Designing an antibody Fv against a Bacillales transcriptional repressor

This site poses a problem of mixed chemistry. Acidic and basic side chains crowd its strands and loops, while a neighbouring helix exposes a greasy isoleucine among long polar residues. A binder has to cover the nonpolar surface and still find partners for the charges it shields from water.

Target sequence: MVLAELKQKERARIIDFSDVNELVQRRLIQLGMKEDDEICVKRKLPFGGPFMFESGGQCLGIRLGEAKKIRIEKL

Starting Fv: VH: QVQLQQSGAELVKPGASVKLSCKASGYNTFKDDINWVRQRPEQGLEWIGWITLLNGQSQYNEKFKGKATLTTDTSSSTAYMQLSRLTSEDSAVYFCARLDTAKDEDYWGQGTLVTVSA VL: DIVMTQSPATLSVTPGDRVSLSCRASQSVRNNLHWYQQKSHESPRLLIKYATTLVSGIPSRFSGSGSGSDFTLSINSVEPEDVGVYYCQNHINRLLTFGAGTKLELK

This is the structural model for those sequences.
Amino acid sequence: MVLAELKQKERARIIDFSDVNELVQRRLIQLGMKEDDEICVKRKLPFGGPFMFESGGQCLGIRLGEAKKIRIEKL
Amino acid sequence: QVQLQQSGAELVKPGASVKLSCKASGYNTFKDDINWVRQRPEQGLEWIGWITLLNGQSQYNEKFKGKATLTTDTSSSTAYMQLSRLTSEDSAVYFCARLDTAKDEDYWGQGTLVTVSA
Amino acid sequence: DIVMTQSPATLSVTPGDRVSLSCRASQSVRNNLHWYQQKSHESPRLLIKYATTLVSGIPSRFSGSGSGSDFTLSINSVEPEDVGVYYCQNHINRLLTFGAGTKLELK
């Protein structure tokens, strides 16, 4: 499944985010995101707004289009 | 496919320092975390720490803080570990590893033997 | 600090035996528990990920069970090539911990 499908307060493991644009990948890594991290959705803003999640103790926000490209495994 | 090439064996005297290297190759490695693991003679595996090749972000096993220092050279995709104030207890094989368990992509270097002898 | 305790320290077996290796974590690690095999003069190899998932290419005689703090690696019918040391490992909050290992040897 992909990150965009994860519901608020559900937990998952990041499998692969290689399909995300490389500049976005580099920014996510710089902000502390890593493959194999356990994550939790904090907030999904309505109407395609920012997708907020916690990874590595940091709260990250990305566009819905990028969240559709991050593969996860629900825990 | 990722390959990890480690530097050669070291024979050093007590009190010295040594710097080990681990070069990653094979594809885009910018997001790799390189883990370092010690294995003393006839002993188990001990995790030392990891470092991210992209930006040098790292985390250490508390036991090895002050003993090990991790650095990177991003342009050459190389991770380094410096071991300080060596004693005979530091004689071991030191592995580097890229551990992507979720994708079954665990890659280990061949190990570097460090021998600390008077 | 998470401590991984493996038992027994050494297990002597005859080919064809069914064996079980134990790993206990000092606190819950949920399913964040992995099993590695290290043969003499080799780097470790991942066998089982997330407590129960067999890694691609690993023989089906290997299996993992457990969750939380008590885990087992089982070998249905030991083969001579299974001689080596088996480590359990977890990584929580990006900290990695290995158990001390169980040595599997032939009688």
């Amino acid at each position: 499944m992909v990150l965009a499908e994860l519901k608020q307060k559900e937990r998952a493991r990041i499998i692969d985010f290689s399909d995300v644009n490389e500049l976005v990948q580099r920014r996510l890594i710089q902000l502390g995101m890593k493959e194999d991290d356990e994550i939790c959705v904090k907030r999904k803003l309505p109407f395609g707004g920012p997708f907020m999640f916690e990874s590595g103790g940091q709260c990250l926000g990305i566009r819905l289009g990028e969240a559709k490209k991050i593969r996860i495994e629900k825990l | 496919q990722v390959q990890l090439q480690q530097s050669g064996a070291e024979l050093v005297k007590p009190g010295a320092s040594v710097k080990l290297s681990c070069k990653a190759s094979g594809y885009n490695t910018f997001k790799d975390d390189i883990n370092w693991v010690r294995q003393r003679p006839e002993q188990g595996l001990e995790w030392i720490g990891w470092i991210t090749l992209l930006n040098g972000q790292s985390q250490y096993n508390e036991k090895f803080k002050g003993k090990a220092t991790l650095t990177t050279d991003t342009s050459s995709s190389t991770a380094y570990m410096q071991l300080s104030r060596l004693t005979s207890e530091d004689s071991a094989v030191y592995f580097c590893a890229r551990l992507d368990t979720a994708k079954d992509e665990d890659y280990w270097g061949q190990g570097t033997l460090v021998t600390v002898s008077a | 600090d998470i401590v991984m305790t493996q038992s027994p320290a050494t297990l002597s077996v005859t080919p064809g035996d069914r064996v079980s290796l134990s790993c206990r974590a000092s606190q819950s690690v949920r399913n964040n528990l992995h099993w590695y095999q290290q043969k003499s003069h080799e780097s470790p190899r991942l066998l089982i990920k997330y407590a129960t998932t067999l890694v691609s290419g690993i023989p089906s005689r290997f299996s993992g069970s457990g969750s939380g703090s008590d885990f087992t690696l089982s070998i249905n019918s030991v083969e001579p090539e299974d001689v080596g040391v088996y480590y359990c490992q977890n990584h929580i909050n990006r900290l990695l911990t290995f158990g001390a290992g169980t040595k599997l040897e032939l009688k």

All structures and binding effects here come from computation, not measurement. Numbering runs sequentially along each chain, without an antibody scheme. Binder residues carry VH or VL, and all others belong to the target.

Initially, VH Phe30 and VH Leu54 lie against the helix at Arg26 and Ile29. VH Asp33, VH Trp50 and VL Arg94 surround Lys34, and VH Lys103 pairs with Asp16 and Glu35. Each round makes one or two swaps in the parent sequence, meaning the best design so far.

Round 1. With VH D32F and VH A102N, the design ranks better. VH position 32 has no steady target contact as either residue, and VH Asn102 rests on Ile15 as the alanine did. An unfavorable approach of VL Arg30 to Arg11 disappears, but the contacts do not reveal which swap helps. Both enter the parent sequence.

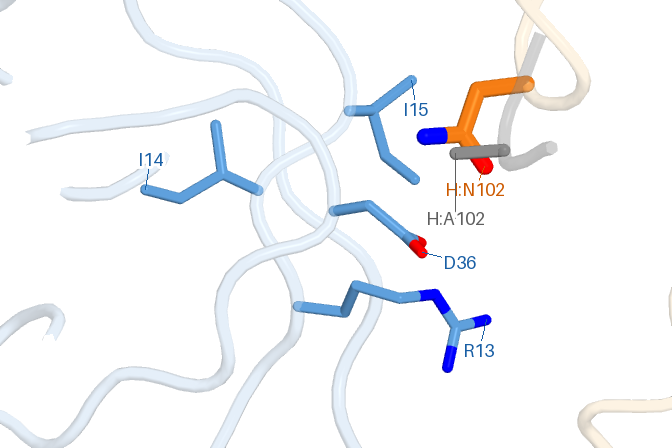
VH A102N near target Arg13, Ile15 and Asp36, with the old side chain gray, the new one orange and target residues blue. Here and below, any dashes link polar atoms that lie close in one sampled model; the text follows the consensus of the predictions, so the two can differ.

Round 2. VH D33T plus VL R94W ranks far worse. In the parent, VH Asp33 forms a salt bridge with Lys34, while VL Arg94 pairs with Asp37, leans on Lys34 and hydrogen-bonds to the Gly32 backbone. The variant cannot be placed reliably. Losing complementary charges is a plausible cause, though either swap could be responsible.

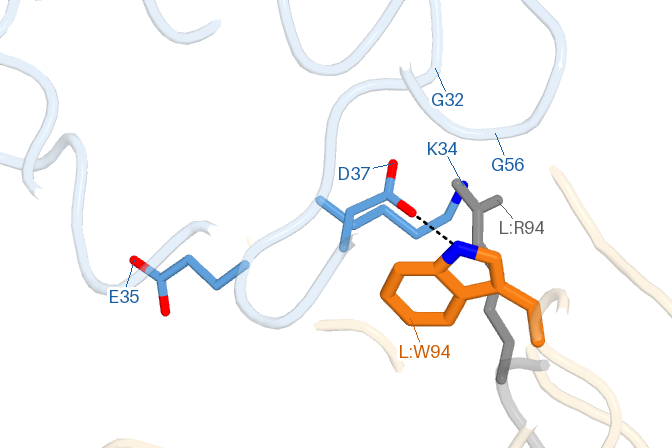
VL R94W beside target Gly32, Lys34 and Asp37.

Round 3. VH T52E alone makes the design much less likely to bind, by the model. VH Thr52 hydrogen-bonds to Lys34, so glutamate might seem a natural partner, yet no dependable binding geometry emerges. Perhaps the longer side chain brings its charge against nonpolar Ile29, where shedding water would be costly.

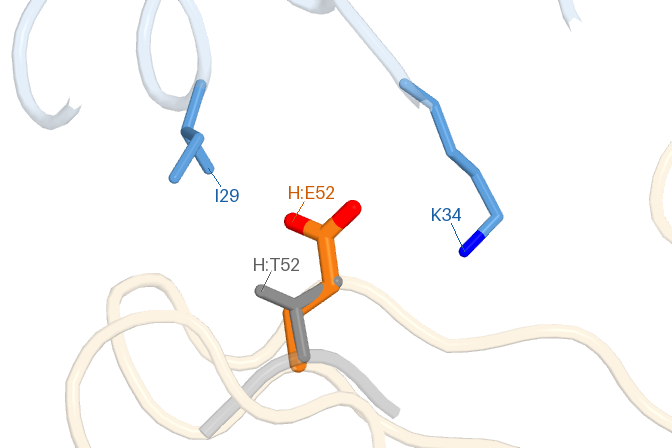
VH T52E with target Ile29 and Lys34.

Round 4. Combining VH F30H with VH N55I ranks worse and leaves the docking uncertain. VH Phe30 covers Glu22, Arg26 and Ile29, and VH Asn55 hydrogen-bonds to Gln30. Histidine offers a smaller, more polar ring, and isoleucine's side chain cannot hydrogen-bond, so both may suit the helix less well.

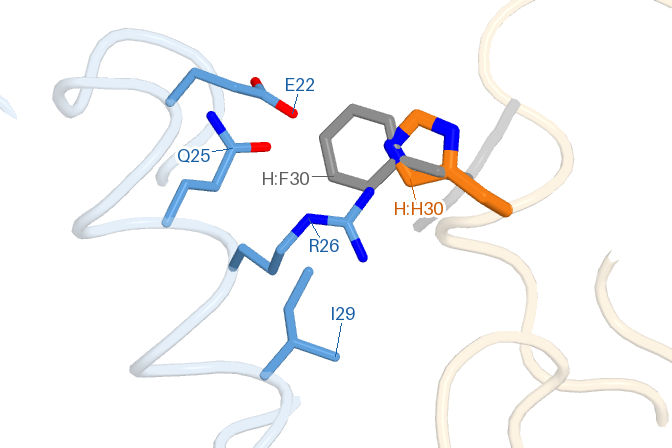
VH F30H against target Glu22, Arg26 and Ile29.

Round 5. After VH F30Y and VH K31G, the modelled interface deteriorates sharply, with no trustworthy arrangement to inspect. Tyrosine adds a hydroxyl to the ring lying on the helix. Glycine removes the hydrogen bond from VH Lys31 to Ser18 and may loosen the loop. Their effects cannot be separated.

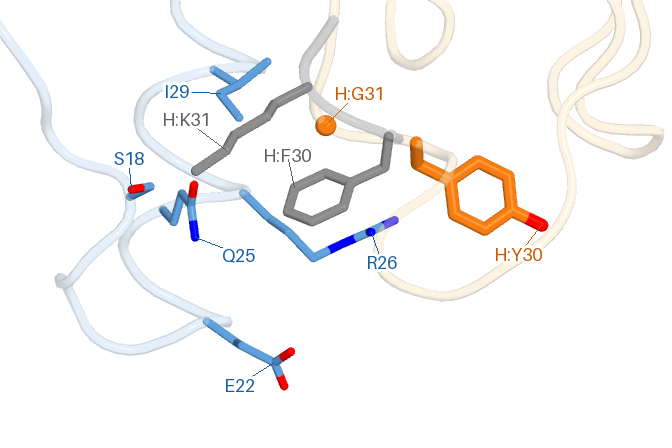
VH F30Y and VH K31G near target Ser18, Glu22, Arg26 and Ile29.

Round 6. VH T101S ranks about the same. Neither side chain touches the target consistently, so losing a methyl group probably matters little here. Neighbouring VH Asn102 gains a hydrogen bond to Asp36 without a clear benefit, and the parent sequence stays as it is.

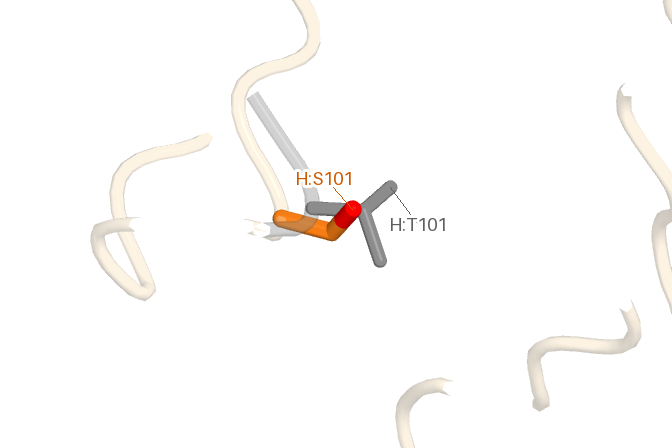
VH T101S, with no target residue near enough to draw.

Round 7. The pair VH K31S and VH K103Y ranks much worse. VH Lys31 had bonded to Ser18, and VH Lys103 had salt bridges to Asp16 and Glu35. The model finds no convincing fit for the variant. Stripping positive charge from beside an acidic patch is a reasonable explanation.

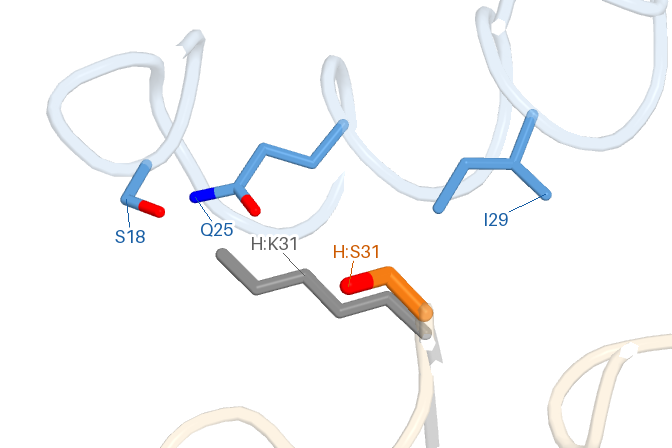
VH K31S near target Ser18, Gln25 and Ile29, with the variant laid onto the earlier design's pose.

Round 8. VH N55V together with VL R94W leaves the design far less likely to bind, by the model, and its position on the target unresolved. Valine gives up the hydrogen bond to Gln30, and tryptophan cannot replace the salt bridge to Asp37. Sharing VL R94W with round 2 makes that swap suspect, although neither round isolates it.

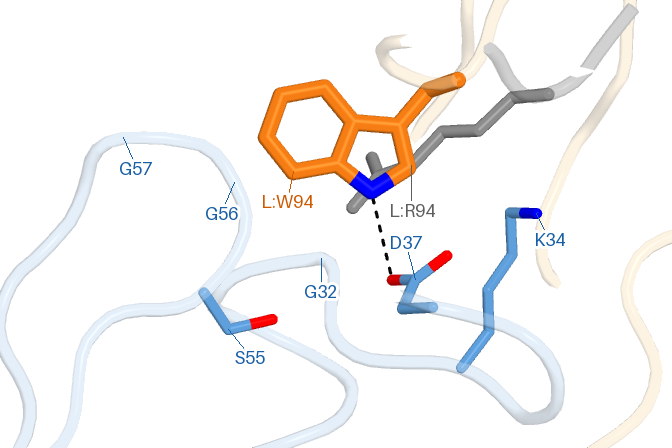
VL R94W among target Gly32, Lys34, Asp37 and Gly56.

Round 9. On making VH D100Y, the modelled interface improves. VH Asp100 sat close to Glu35, acid against acid, whereas the tyrosine makes no lasting target contact, so relief of repulsion is the likely gain. VH Asn102 also picks up a hydrogen bond to the Ile15 backbone. The swap is kept, even though VL Arg30 loses its salt bridge to Glu38 and VH Lys103 nears the similarly charged Arg71.

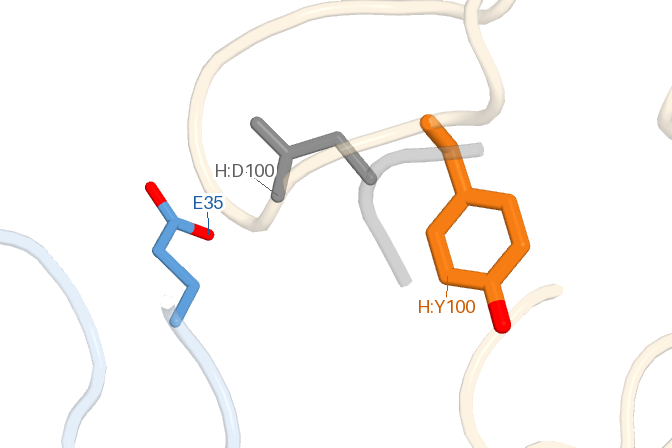
VH D100Y beside target Glu35.

Round 10. VH L54T with VH N102Q ranks far worse, giving no reliable complex. VH Leu54 had covered Arg26, Ile29 and Gln30, while VH Asn102 hydrogen-bonded to Glu35 and the Ile15 backbone. Threonine offers less nonpolar surface, and glutamine's extra methylene may push the amide past its partners.

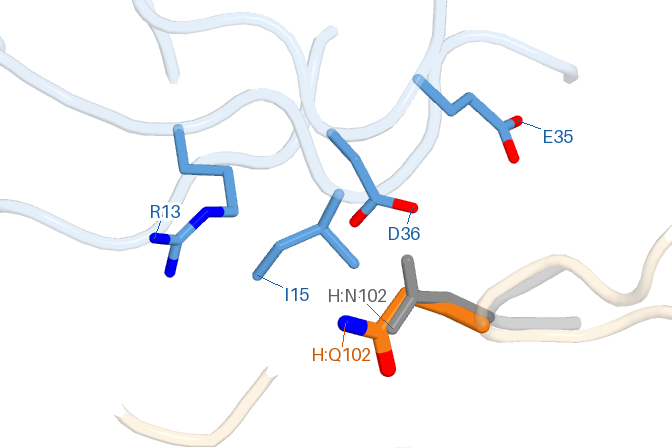
VH N102Q near target Ile15, Glu35 and Asp36.

Round 11. VH T52Q and VH K103R produce a design that ranks better, and both are carried forward. VH Gln52 trades the hydrogen bond to Lys34 for packing on Ile29. VH Arg103 retains the lysine's salt bridges to Asp16 and Asp19 and now lies against Ser18. Either could drive the gain. Since similarly sized glutamine is accepted, round 3 looks more like a problem of charge than of length.

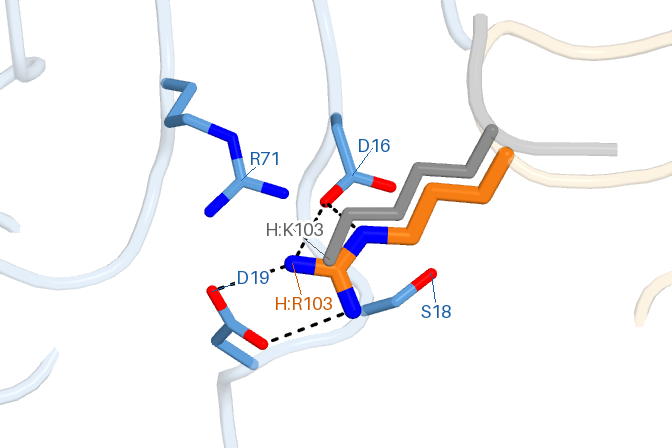
VH K103R with target Asp16, Ser18, Asp19 and Arg71.

Round 12. The single swap VH R103A ranks worse. Alanine only grazes Asp16, the arginine's salt bridges vanish, and VH Asn102 loses its hydrogen bonds to Ile15 and Glu35. New salt bridges from VH Lys31 to Asp16 and Glu35 do not compensate. The arginine apparently both matches the acids and steadies its own loop.

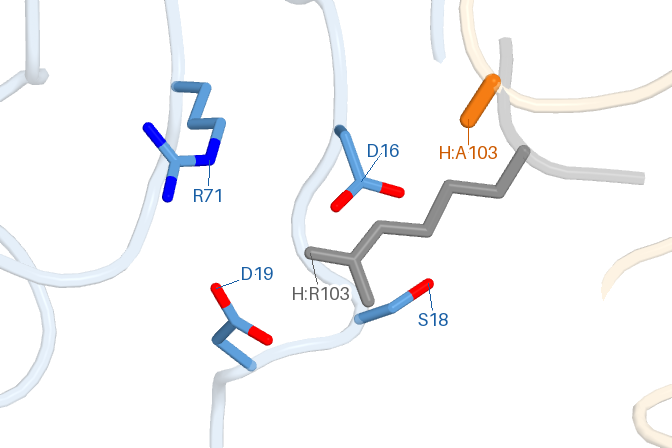
VH R103A facing target Asp16, Ser18 and Asp19.

Round 13. With VH N102R and VL R94M, the modelled interface deteriorates. VH Arg102 gains salt bridges to Asp36 and Glu73, but forfeits the asparagine's hydrogen bonds and approaches positively charged Arg13. VL Met94 still touches Lys34 but loses the links to Gly32 and Asp37. New ion pairs need not repay what is given up.

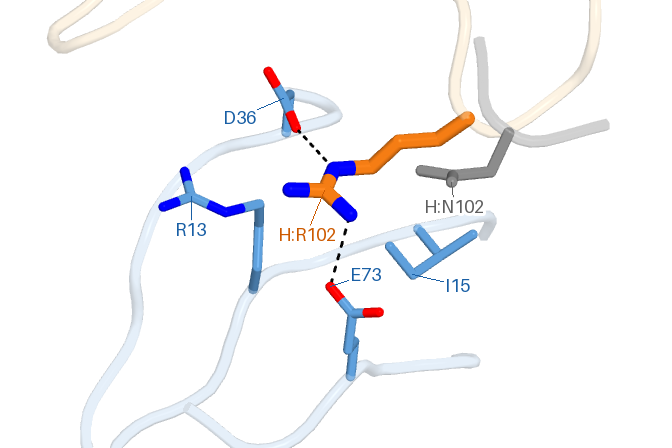
VH N102R near target Arg13, Ile15, Asp36 and Glu73, with the old binder laid onto the new pose.

Round 14. VH D33K plus VH N102S ranks far worse. The charge reversal removes the salt bridge to Lys34, and VH Lys33 hardly reaches Glu35. VH Ser102 merely brushes Ile15 and Asp16, probably being too short for the asparagine's bonds. VH Gln57 finds a hydrogen bond to Lys34, which does not offset these losses.

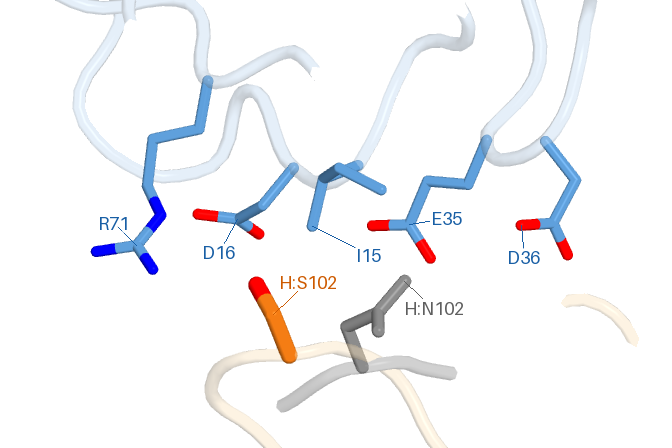
VH N102S near target Ile15, Asp16 and Glu35.

Round 15. VH T101S returns alongside VL N32W, and the design is more likely to bind, by the model. VH Ser101 hydrogen-bonds to Glu35, where threonine had come to rest. VL Asn32 scarcely met Asp36, but the broad tryptophan ring lies against both Asp36 and Arg13. VH Asn102 also bonds to Asp36, and VH Lys31 settles on Ile29. Round 6 hints that tryptophan contributes more, but serine's surroundings have since changed. Both swaps are kept.

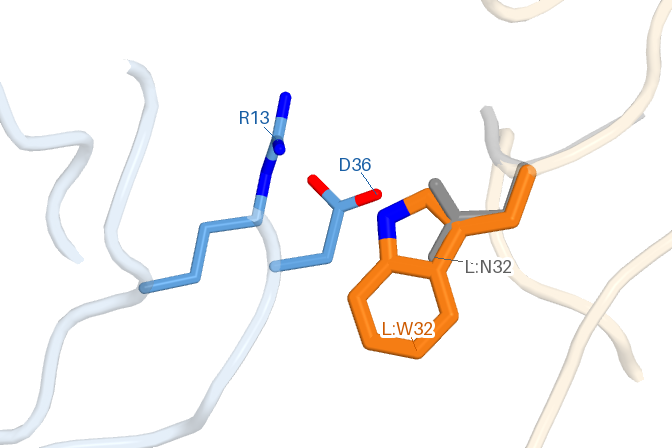
VL N32W against target Arg13 and Asp36.

Round 16. VH L54F ranks worse. Phenylalanine meets Arg26, Ile29 and Gln30 just as leucine does, so the contacts do not explain the drop. A flat, rigid ring may simply fit this surface less comfortably.

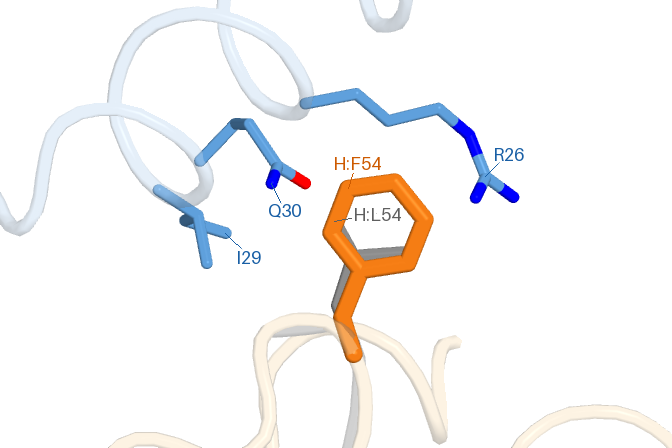
VH L54F against target Arg26, Ile29 and Gln30.

The best design overall comes from round 15. It carries VH D32F, T52Q, D100Y, T101S, A102N and K103R, plus VL N32W, and ranks far better than the start, with a confidently predicted interface.

Final Fv: VH: QVQLQQSGAELVKPGASVKLSCKASGYNTFKFDINWVRQRPEQGLEWIGWIQLLNGQSQYNEKFKGKATLTTDTSSSTAYMQLSRLTSEDSAVYFCARLYSNRDEDYWGQGTLVTVSA VL: DIVMTQSPATLSVTPGDRVSLSCRASQSVRNWLHWYQQKSHESPRLLIKYATTLVSGIPSRFSGSGSGSDFTLSINSVEPEDVGVYYCQNHINRLLTFGAGTKLELK

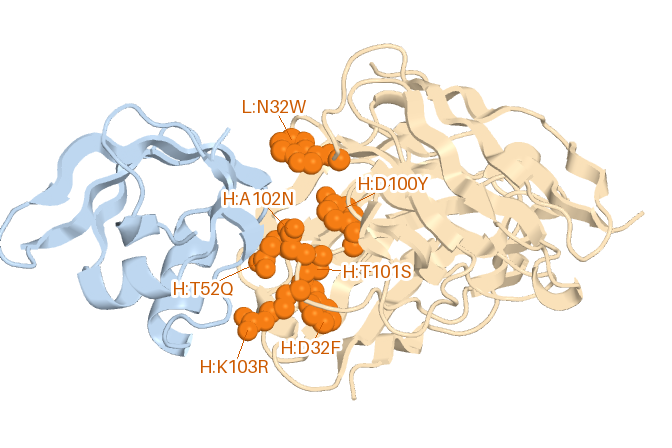
The whole final complex, with the target pale blue, the binder pale orange and side chains that differ from the start as orange spheres.

So what does this target want? On the helix around Ile29, the predictions favor nonpolar cover from VH Phe30 and VH Leu54, with neutral amides at VH 52 and 55. Around Lys34 and Asp37, they favor keeping the complementary charges of VH Asp33 and VL Arg94. The acidic stretch suits a long cation at VH 103 for Asp16 and Asp19, and compact hydrogen-bonding side chains at VH 101 and 102 for Glu35, Asp36 and the Ile15 backbone. VH Lys31 serves Ser18, and a broad aromatic at VL 32 covers Arg13 and Asp36.

The clearest things to avoid, from single swaps, are an acid at VH 52 or VH 100, phenylalanine at VH 54, and truncation of VH 103. The remaining preferences rest on paired swaps and modelled contacts, so they are less certain.